The target is a DUF6894 domain-containing protein from Methylobacterium: MPRYFFDIDICGNAARDPEGVVLENDEAARLAVTGVLHDVALATLPDGKPQLFVATVRSPERGPLFRTTMRLETERVGAAALIA

The starting design is a 93-residue minibinder: SRVVRATVTVRAGSRTYEVELTATVPDAALAEDDAAQPFVIGTLRARFPDGREVTFPVAIARKDAHNPTLSARVVGDLLEISAGLPRRRAPLN

Predicted structure:
Amino acid sequence: MPRYFFDIDICGNAARDPEGVVLENDEAARLAVTGVLHDVALATLPDGKPQLFVATVRSPERGPLFRTTMRLETERVGAAALIA
Amino acid sequence: SRVVRATVTVRAGSRTYEVELTATVPDAALAEDDAAQPFVIGTLRARFPDGREVTFPVAIARKDAHNPTLSARVVGDLLEISAGLPRRRAPLN
Repeated sequence: MPRYFFDIDICGNAARDPEGVVLENDEAARLAVTGVLHDVALATLPDGKPQLFVATVRSPERGPLFRTTMRLETERVGAAALIA
Repeated sequence: SRVVRATVTVRAGSRTYEVELTATVPDAALAEDDAAQPFVIGTLRARFPDGREVTFPVAIARKDAHNPTLSARVVGDLLEISAGLPRRRAPLN
């Protein structure tokens, strides 16, 4: 069973997976990378700030395989926004 | 690596399961104390009484990484396991 490495990026702050985890196949890795993204998003989102989360799963032999991205933006709308 | 292990007893209907949970956090991640990165990547593993194992990558809050709290509960026909805020689900059978 292959070993996969999971990296995250939170608004430009990266964390790399130095050890990795053995998973059954690429489909398992694709599902797992979404789980990692949800971990950081759920722990972070309550502060209401604009957020960009990127999670990437990679293989030693094949490099990056899947990347999943979540962006939360909140903007003022209406006439006040046109002044900025 | 930092390894934290706990055995959790859960009940599903009339059956009782003893599940061994293991959280692993790489030492390199624990040594980095000055970074602005609030999370480290570790592993959450469950071993069932029948010898089956499931393993998940998890992002663990750096403040909890030395001693993540391990827990499990039954949700329908799934076991939900946790190392703090991160949660994973695996079939009981």

The site spans a target helix (A32 to A43), strand residues including F6, I8 and I10, and a loop (D17 to L23). Two binder strands cover it, one presenting F39, I41 and T43, the other T55, P57 and A59. Binder loops line the edges, and binder R88 forms a salt bridge with target D39. Nothing here is measured: every structure and outcome is a computed prediction.

## Trial 1: T55K

The T55K change is predicted to boost affinity for the target. The binder's threonine rests against target V21. Lysine keeps that contact and reaches the backbone of target V22 with a hydrogen bond, so its extra length may be what helps. Binder F39 loses target I8 and binder T43 loses target V21, but the variant becomes the best design so far.

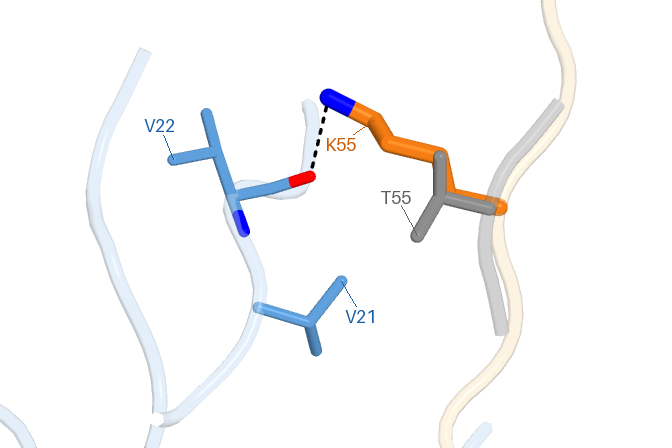
T55K beside target V21 and V22, with the old side chain gray, the new one orange and target residues blue. Each close-up shows one of several predicted models, with close polar atoms joined by dashes; the text counts only contacts that most of the models share.

## Trial 2: K55E

The K55E variant, set against the best design so far, is a weaker predicted binder. Glutamate still touches target V21, but the hydrogen bond to V22 is gone. A carboxylate cannot donate to a backbone carbonyl, and its negative charge may also be unwelcome beside a target loop that carries D17 and E19. K55 stays.

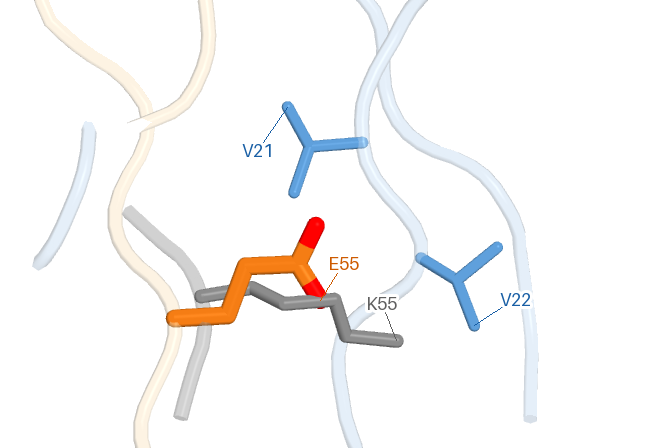
K55E with target V21 and V22.

## Trial 3: F39W, I41V and V58A

When F39W, I41V and V58A are introduced together, modelled binding is greatly weakened. Binder W39 keeps target I10 and V40 and trades A43 for T44. Binder V41 keeps target D17 and adds I8, while position 58 only grazes target V36 and D39 either way. These modest shifts do not explain so large a loss, and no single change can be blamed. All three are dropped.

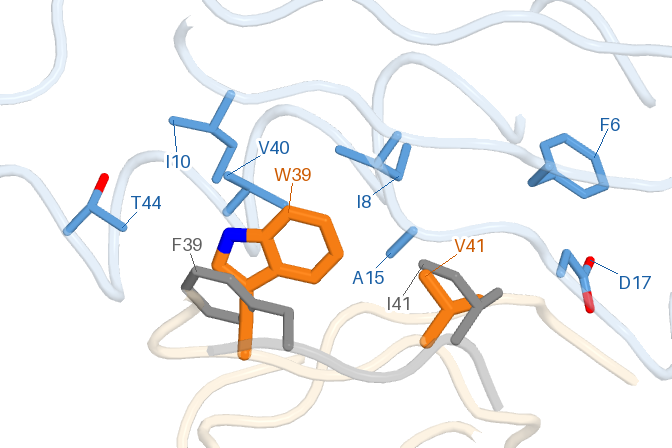
F39W and I41V among target residues including I8, I10, D17, V40 and T44.

## Trial 4: A59W

Under A59W, predicted affinity goes down sharply. Binder A59 makes a backbone hydrogen bond to target D39, which puts it close to the helix. With tryptophan, the binder cannot be placed reliably on the target. The likely reason is that the large indole has no room, and alanine is kept.

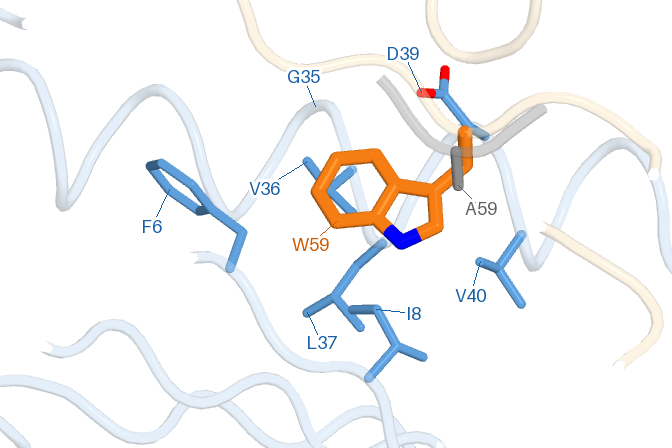
A59W laid onto the earlier design's pose, near target F6, I8, V36, D39 and V40.

## Trial 5: K55M

The K55M change is expected to spare affinity. Methionine lies against target V21 without bonding to V22, while binder F39 gains target T44 and binder I41 gains target F6. The hydrogen bond therefore seems dispensable, perhaps because nonpolar packing can make up for it. With no clear gain, K55 remains.

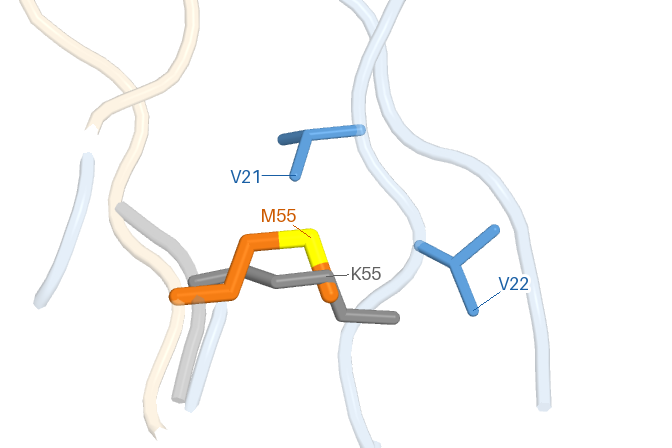
K55M next to target V21 and V22.

## Trial 6: P26I

The P26I variant is computed to be a weaker binder than the best design so far. P26, in a binder loop, sits against target P18 and E19, whereas isoleucine meets only P18. Farther away, binder K55 loses its bond to target V22, and binder F39 exchanges target A43 for I8. Proline restricts the backbone, so replacing it may loosen the loop. The change is set aside.

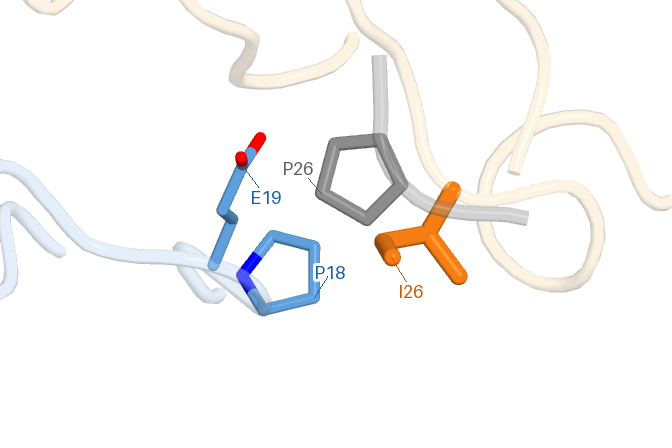
P26I beside target P18 and E19.

## Trial 7: P26L

When P26L is introduced into the best design so far, predicted binding is weakened. Leucine touches both target P18 and E19, just as proline does, so the contacts offer no explanation. Two larger nonpolar residues have now fallen short here, which suggests that proline's shape or rigidity matters. P26 stays.

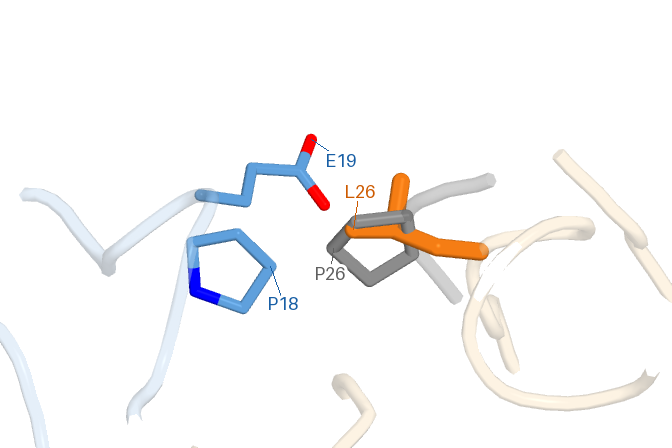
P26L beside target P18 and E19.

## Trial 8: F39A

Under F39A, modelled affinity goes up. The phenylalanine on this binder strand presses against target I10, V40 and A43, while alanine merely brushes I8, I10, A15 and A43. Binder T24 picks up target P18 and binder T43 regains target V21, as binder P26 leaves target P18 and E19 and binder L85 leaves target A43.

Removing a hydrophobic contact is usually costly. Here the ring may crowd the interface, so that a small residue lets the binder settle more comfortably. A39 is carried forward.

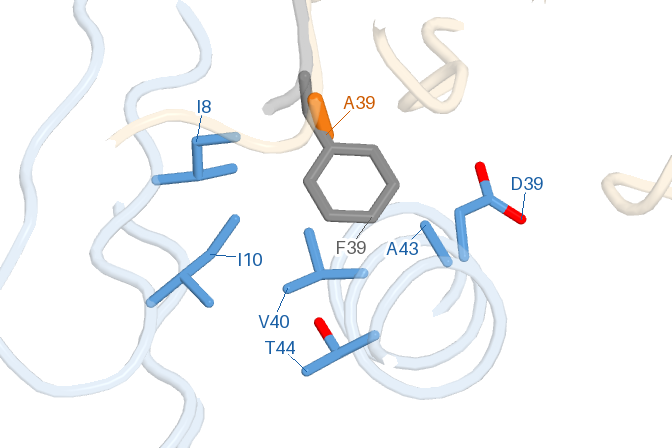
F39A with target I8, I10, D39, V40, A43 and T44.

## Trial 9: T69K

The T69K change leaves predicted affinity about where it was. Position 69 lies in a binder loop, and neither residue makes lasting contact with the target, so the added charge presumably has no partner. The change is not kept.

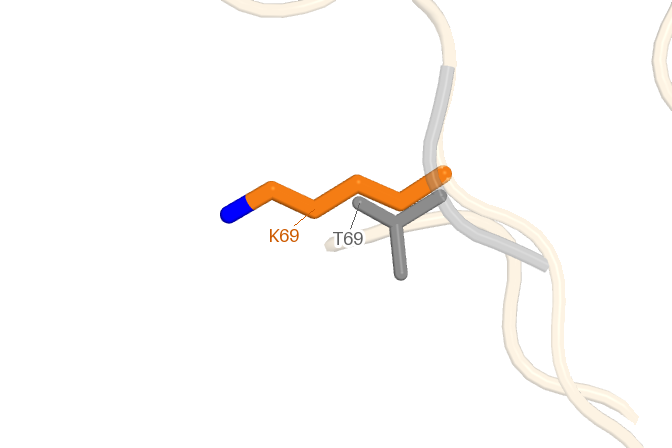
T69K, with no target residue close enough to be drawn.

## Trial 10: Q37F, K55T and L85R

The variant with Q37F, K55T and L85R is predicted to bind about as well as the best design so far. In a binder loop, Q37 hydrogen-bonds to the backbone of target A14 and touches A15. Phenylalanine gives up that bond but spreads across target I8, I10, N13, A14 and A15. Binder T55 keeps target V21 without the bond to V22, and binder R85 adds a hydrogen bond to the backbone of target L42.

Threonine trails lysine at position 55 in trial 1, so a loss there may cancel a gain elsewhere. The set is not adopted.

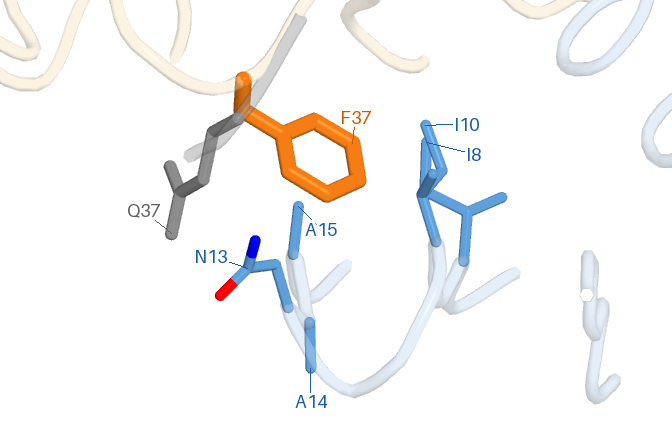
Q37F against target I8, I10, N13, A14 and A15.

## Trial 11: I41Y

When I41Y is introduced, computed binding is severely weakened. In the best design so far, I41 projects from a binder strand onto target I8 and D17. The tyrosine variant has no dependable bound arrangement, possibly because its long, rigid ring overfills the space. I41 is retained.

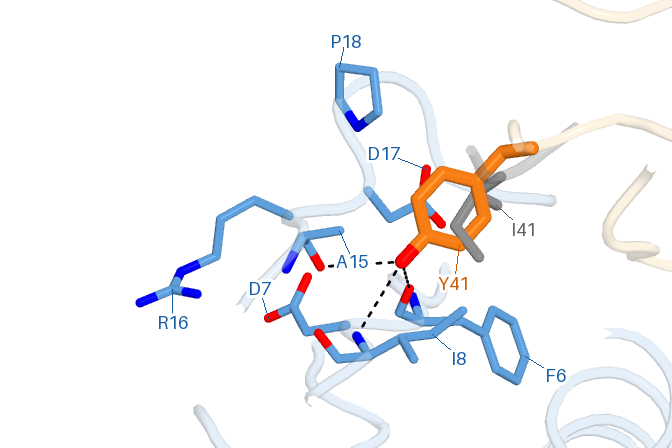
I41Y among target residues including F6, I8, A15 and D17.

## Trial 12: T43Q

Under T43Q, expected affinity holds steady. On the same binder strand, glutamine preserves the contact with target V21 and adds a hydrogen bond to the backbone of G20. Binder S1 and Q37 also gain bonds, to target E19 and N13 respectively. Such bonds may bring little because they replace bonds to water. T43 stays.

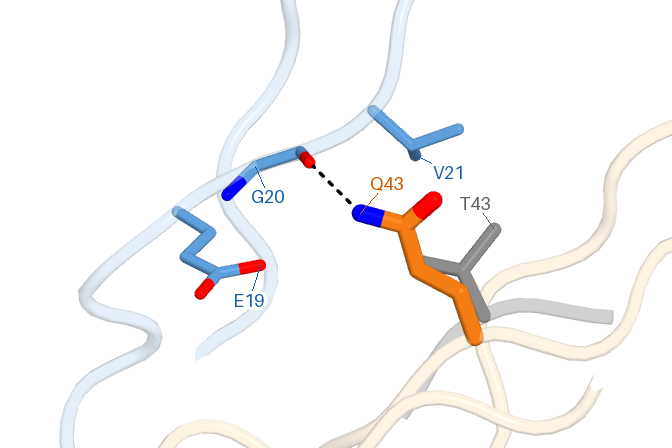
T43Q near target E19, G20 and V21.

## Trial 13: L85K

The L85K change is predicted to spare affinity. Leucine in this binder loop leans on target L42, which lysine hardly reaches. Binder P26 returns to target P18 and E19, while binder T24 and T43 lose their contacts. Packing at position 85 appears to contribute little, and L85 is left in place.

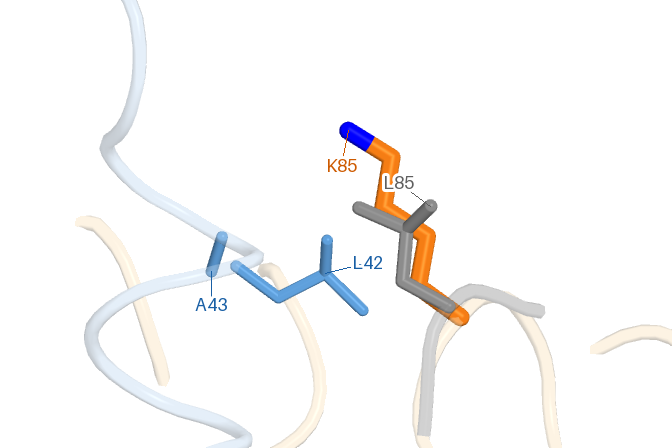
L85K beside target L42 and A43.

## Trial 14: I41R

The I41R variant, set against the best design so far, is a far weaker predicted binder. Isoleucine's fit against target I8 and D17 gives way to a complex too uncertain to interpret. Arginine could in principle pair with D17, but like tyrosine it is probably too large and polar for this partly hydrophobic spot. It is discarded.

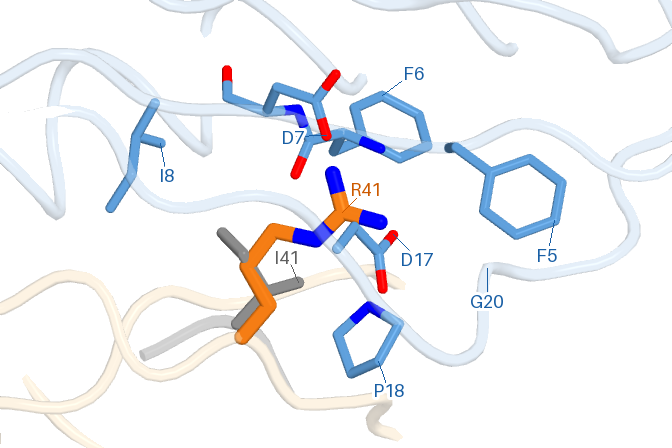
I41R laid onto the earlier design's pose, near target F6, I8, D17 and P18.

## Trial 15: A59Y

When A59Y is introduced, modelled binding is much weakened. Binder A59 both touches target D39 and bonds to it through the backbone, whereas the tyrosine variant cannot be positioned with confidence. As with tryptophan, the inference is that an aromatic ring does not fit between the binder strand and the target helix. A59 remains.

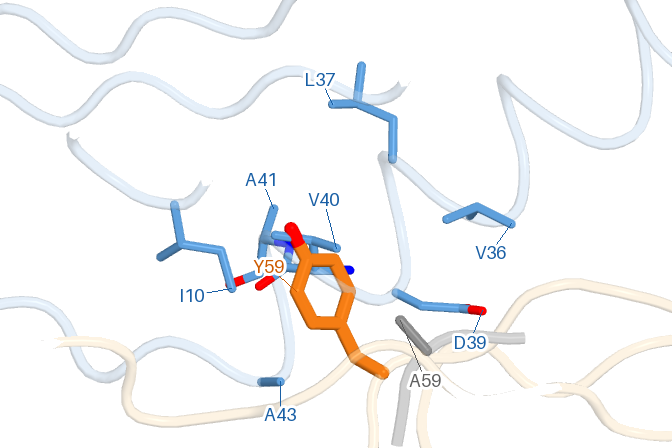
A59Y laid onto the earlier design's pose, near target I10, V36, D39, V40 and A43.

## Trial 16: A6K, Q37F and K55P

Under A6K, Q37F and K55P together, predicted affinity goes up. Position 6, on the binder's first strand, has no persistent target contact before or after. Binder F37 again trades a hydrogen bond for broad packing on target I8, I10 and N13 to A15. Binder P55 keeps target V21 and loses the bond to V22. Binder S1 now bonds to target E19, and binder P26 covers target P18 and E19, as binder T24 and T43 disengage.

The ring at position 37 is a plausible contributor, but trial 10 includes it with no net gain, so the credit belongs to the combination. All three changes are carried forward.

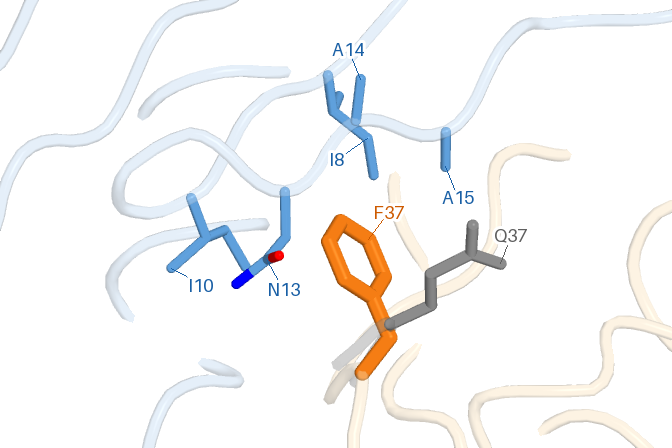
Q37F with target I8, I10, N13, A14 and A15.

## Trial 17: F37N, P57M and P86N

The F37N, P57M and P86N changes severely compromise predicted affinity. Of the target residues under the F37 ring, binder N37 retains only A15. Binder P57 nestles among target F6, V21, A32 and V36, and methionine loses the two helix residues. Position 86 touches target D39 either way. Binder I41 and P55 also lose their contacts. Thinner packing across the site probably explains the drop, though the three effects cannot be separated. None is kept.

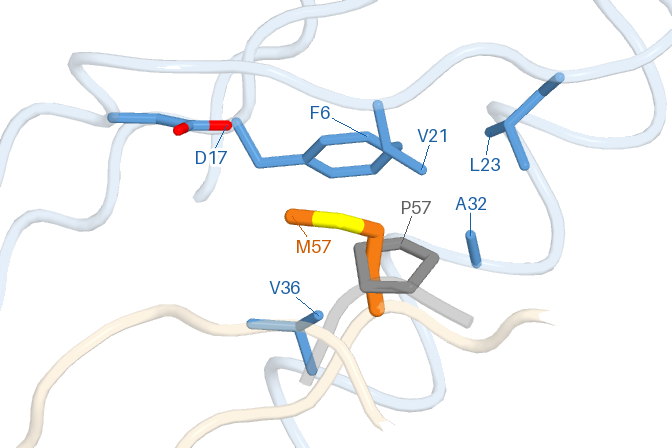
P57M among target F6, D17, V21, L23, A32 and V36.

## The best design and what the target wants

The best design overall comes from trial 16: SRVVRKTVTVRAGSRTYEVELTATVPDAALAEDDAAFPAVIGTLRARFPDGREVPFPVAIARKDAHNPTLSARVVGDLLEISAGLPRRRAPLN

It differs from the start by A6K, Q37F, F39A and T55P. It is predicted to bind far better, and its interface is modelled with confidence.

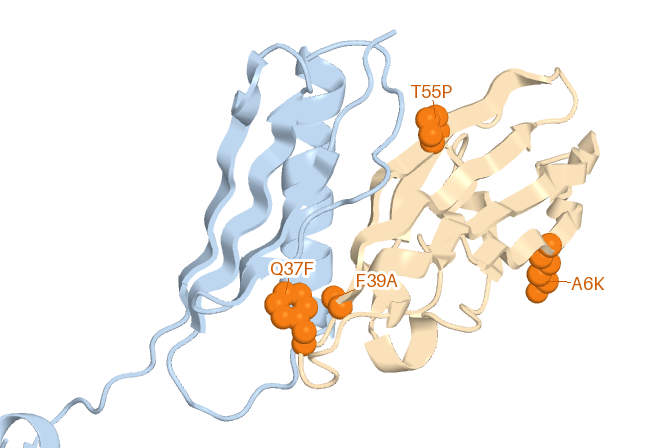
The whole final complex, with the target pale blue, the binder pale orange and side chains that differ from the start as orange spheres.

The predictions favor compact side chains on the binder strands at the centre of the interface: alanine at 39, isoleucine at 41 against target F6 and D17, and alanine at 59 against target D39. They disfavor aromatic rings at 59, tyrosine or arginine at 41, and phenylalanine at 39. Binder P57, which bridges target F6, V21 and the helix, and binder F37, which covers target I8, I10 and N13 to A15, also look valuable, although both are tested only alongside other changes.

Toward the edges, the predictions favor proline over leucine or isoleucine at binder position 26. At 55, over target V21, lysine, methionine and, in combination, proline all serve, while threonine and glutamate fare worse than lysine. Binder R88 pairs with target D39 in both the starting and final designs but is never varied. Binder positions 43, 69 and 85 tolerate the polar replacements tried, with no predicted gain. Overall, the predictions favor a close, uncrowded fit more than additional hydrogen bonds.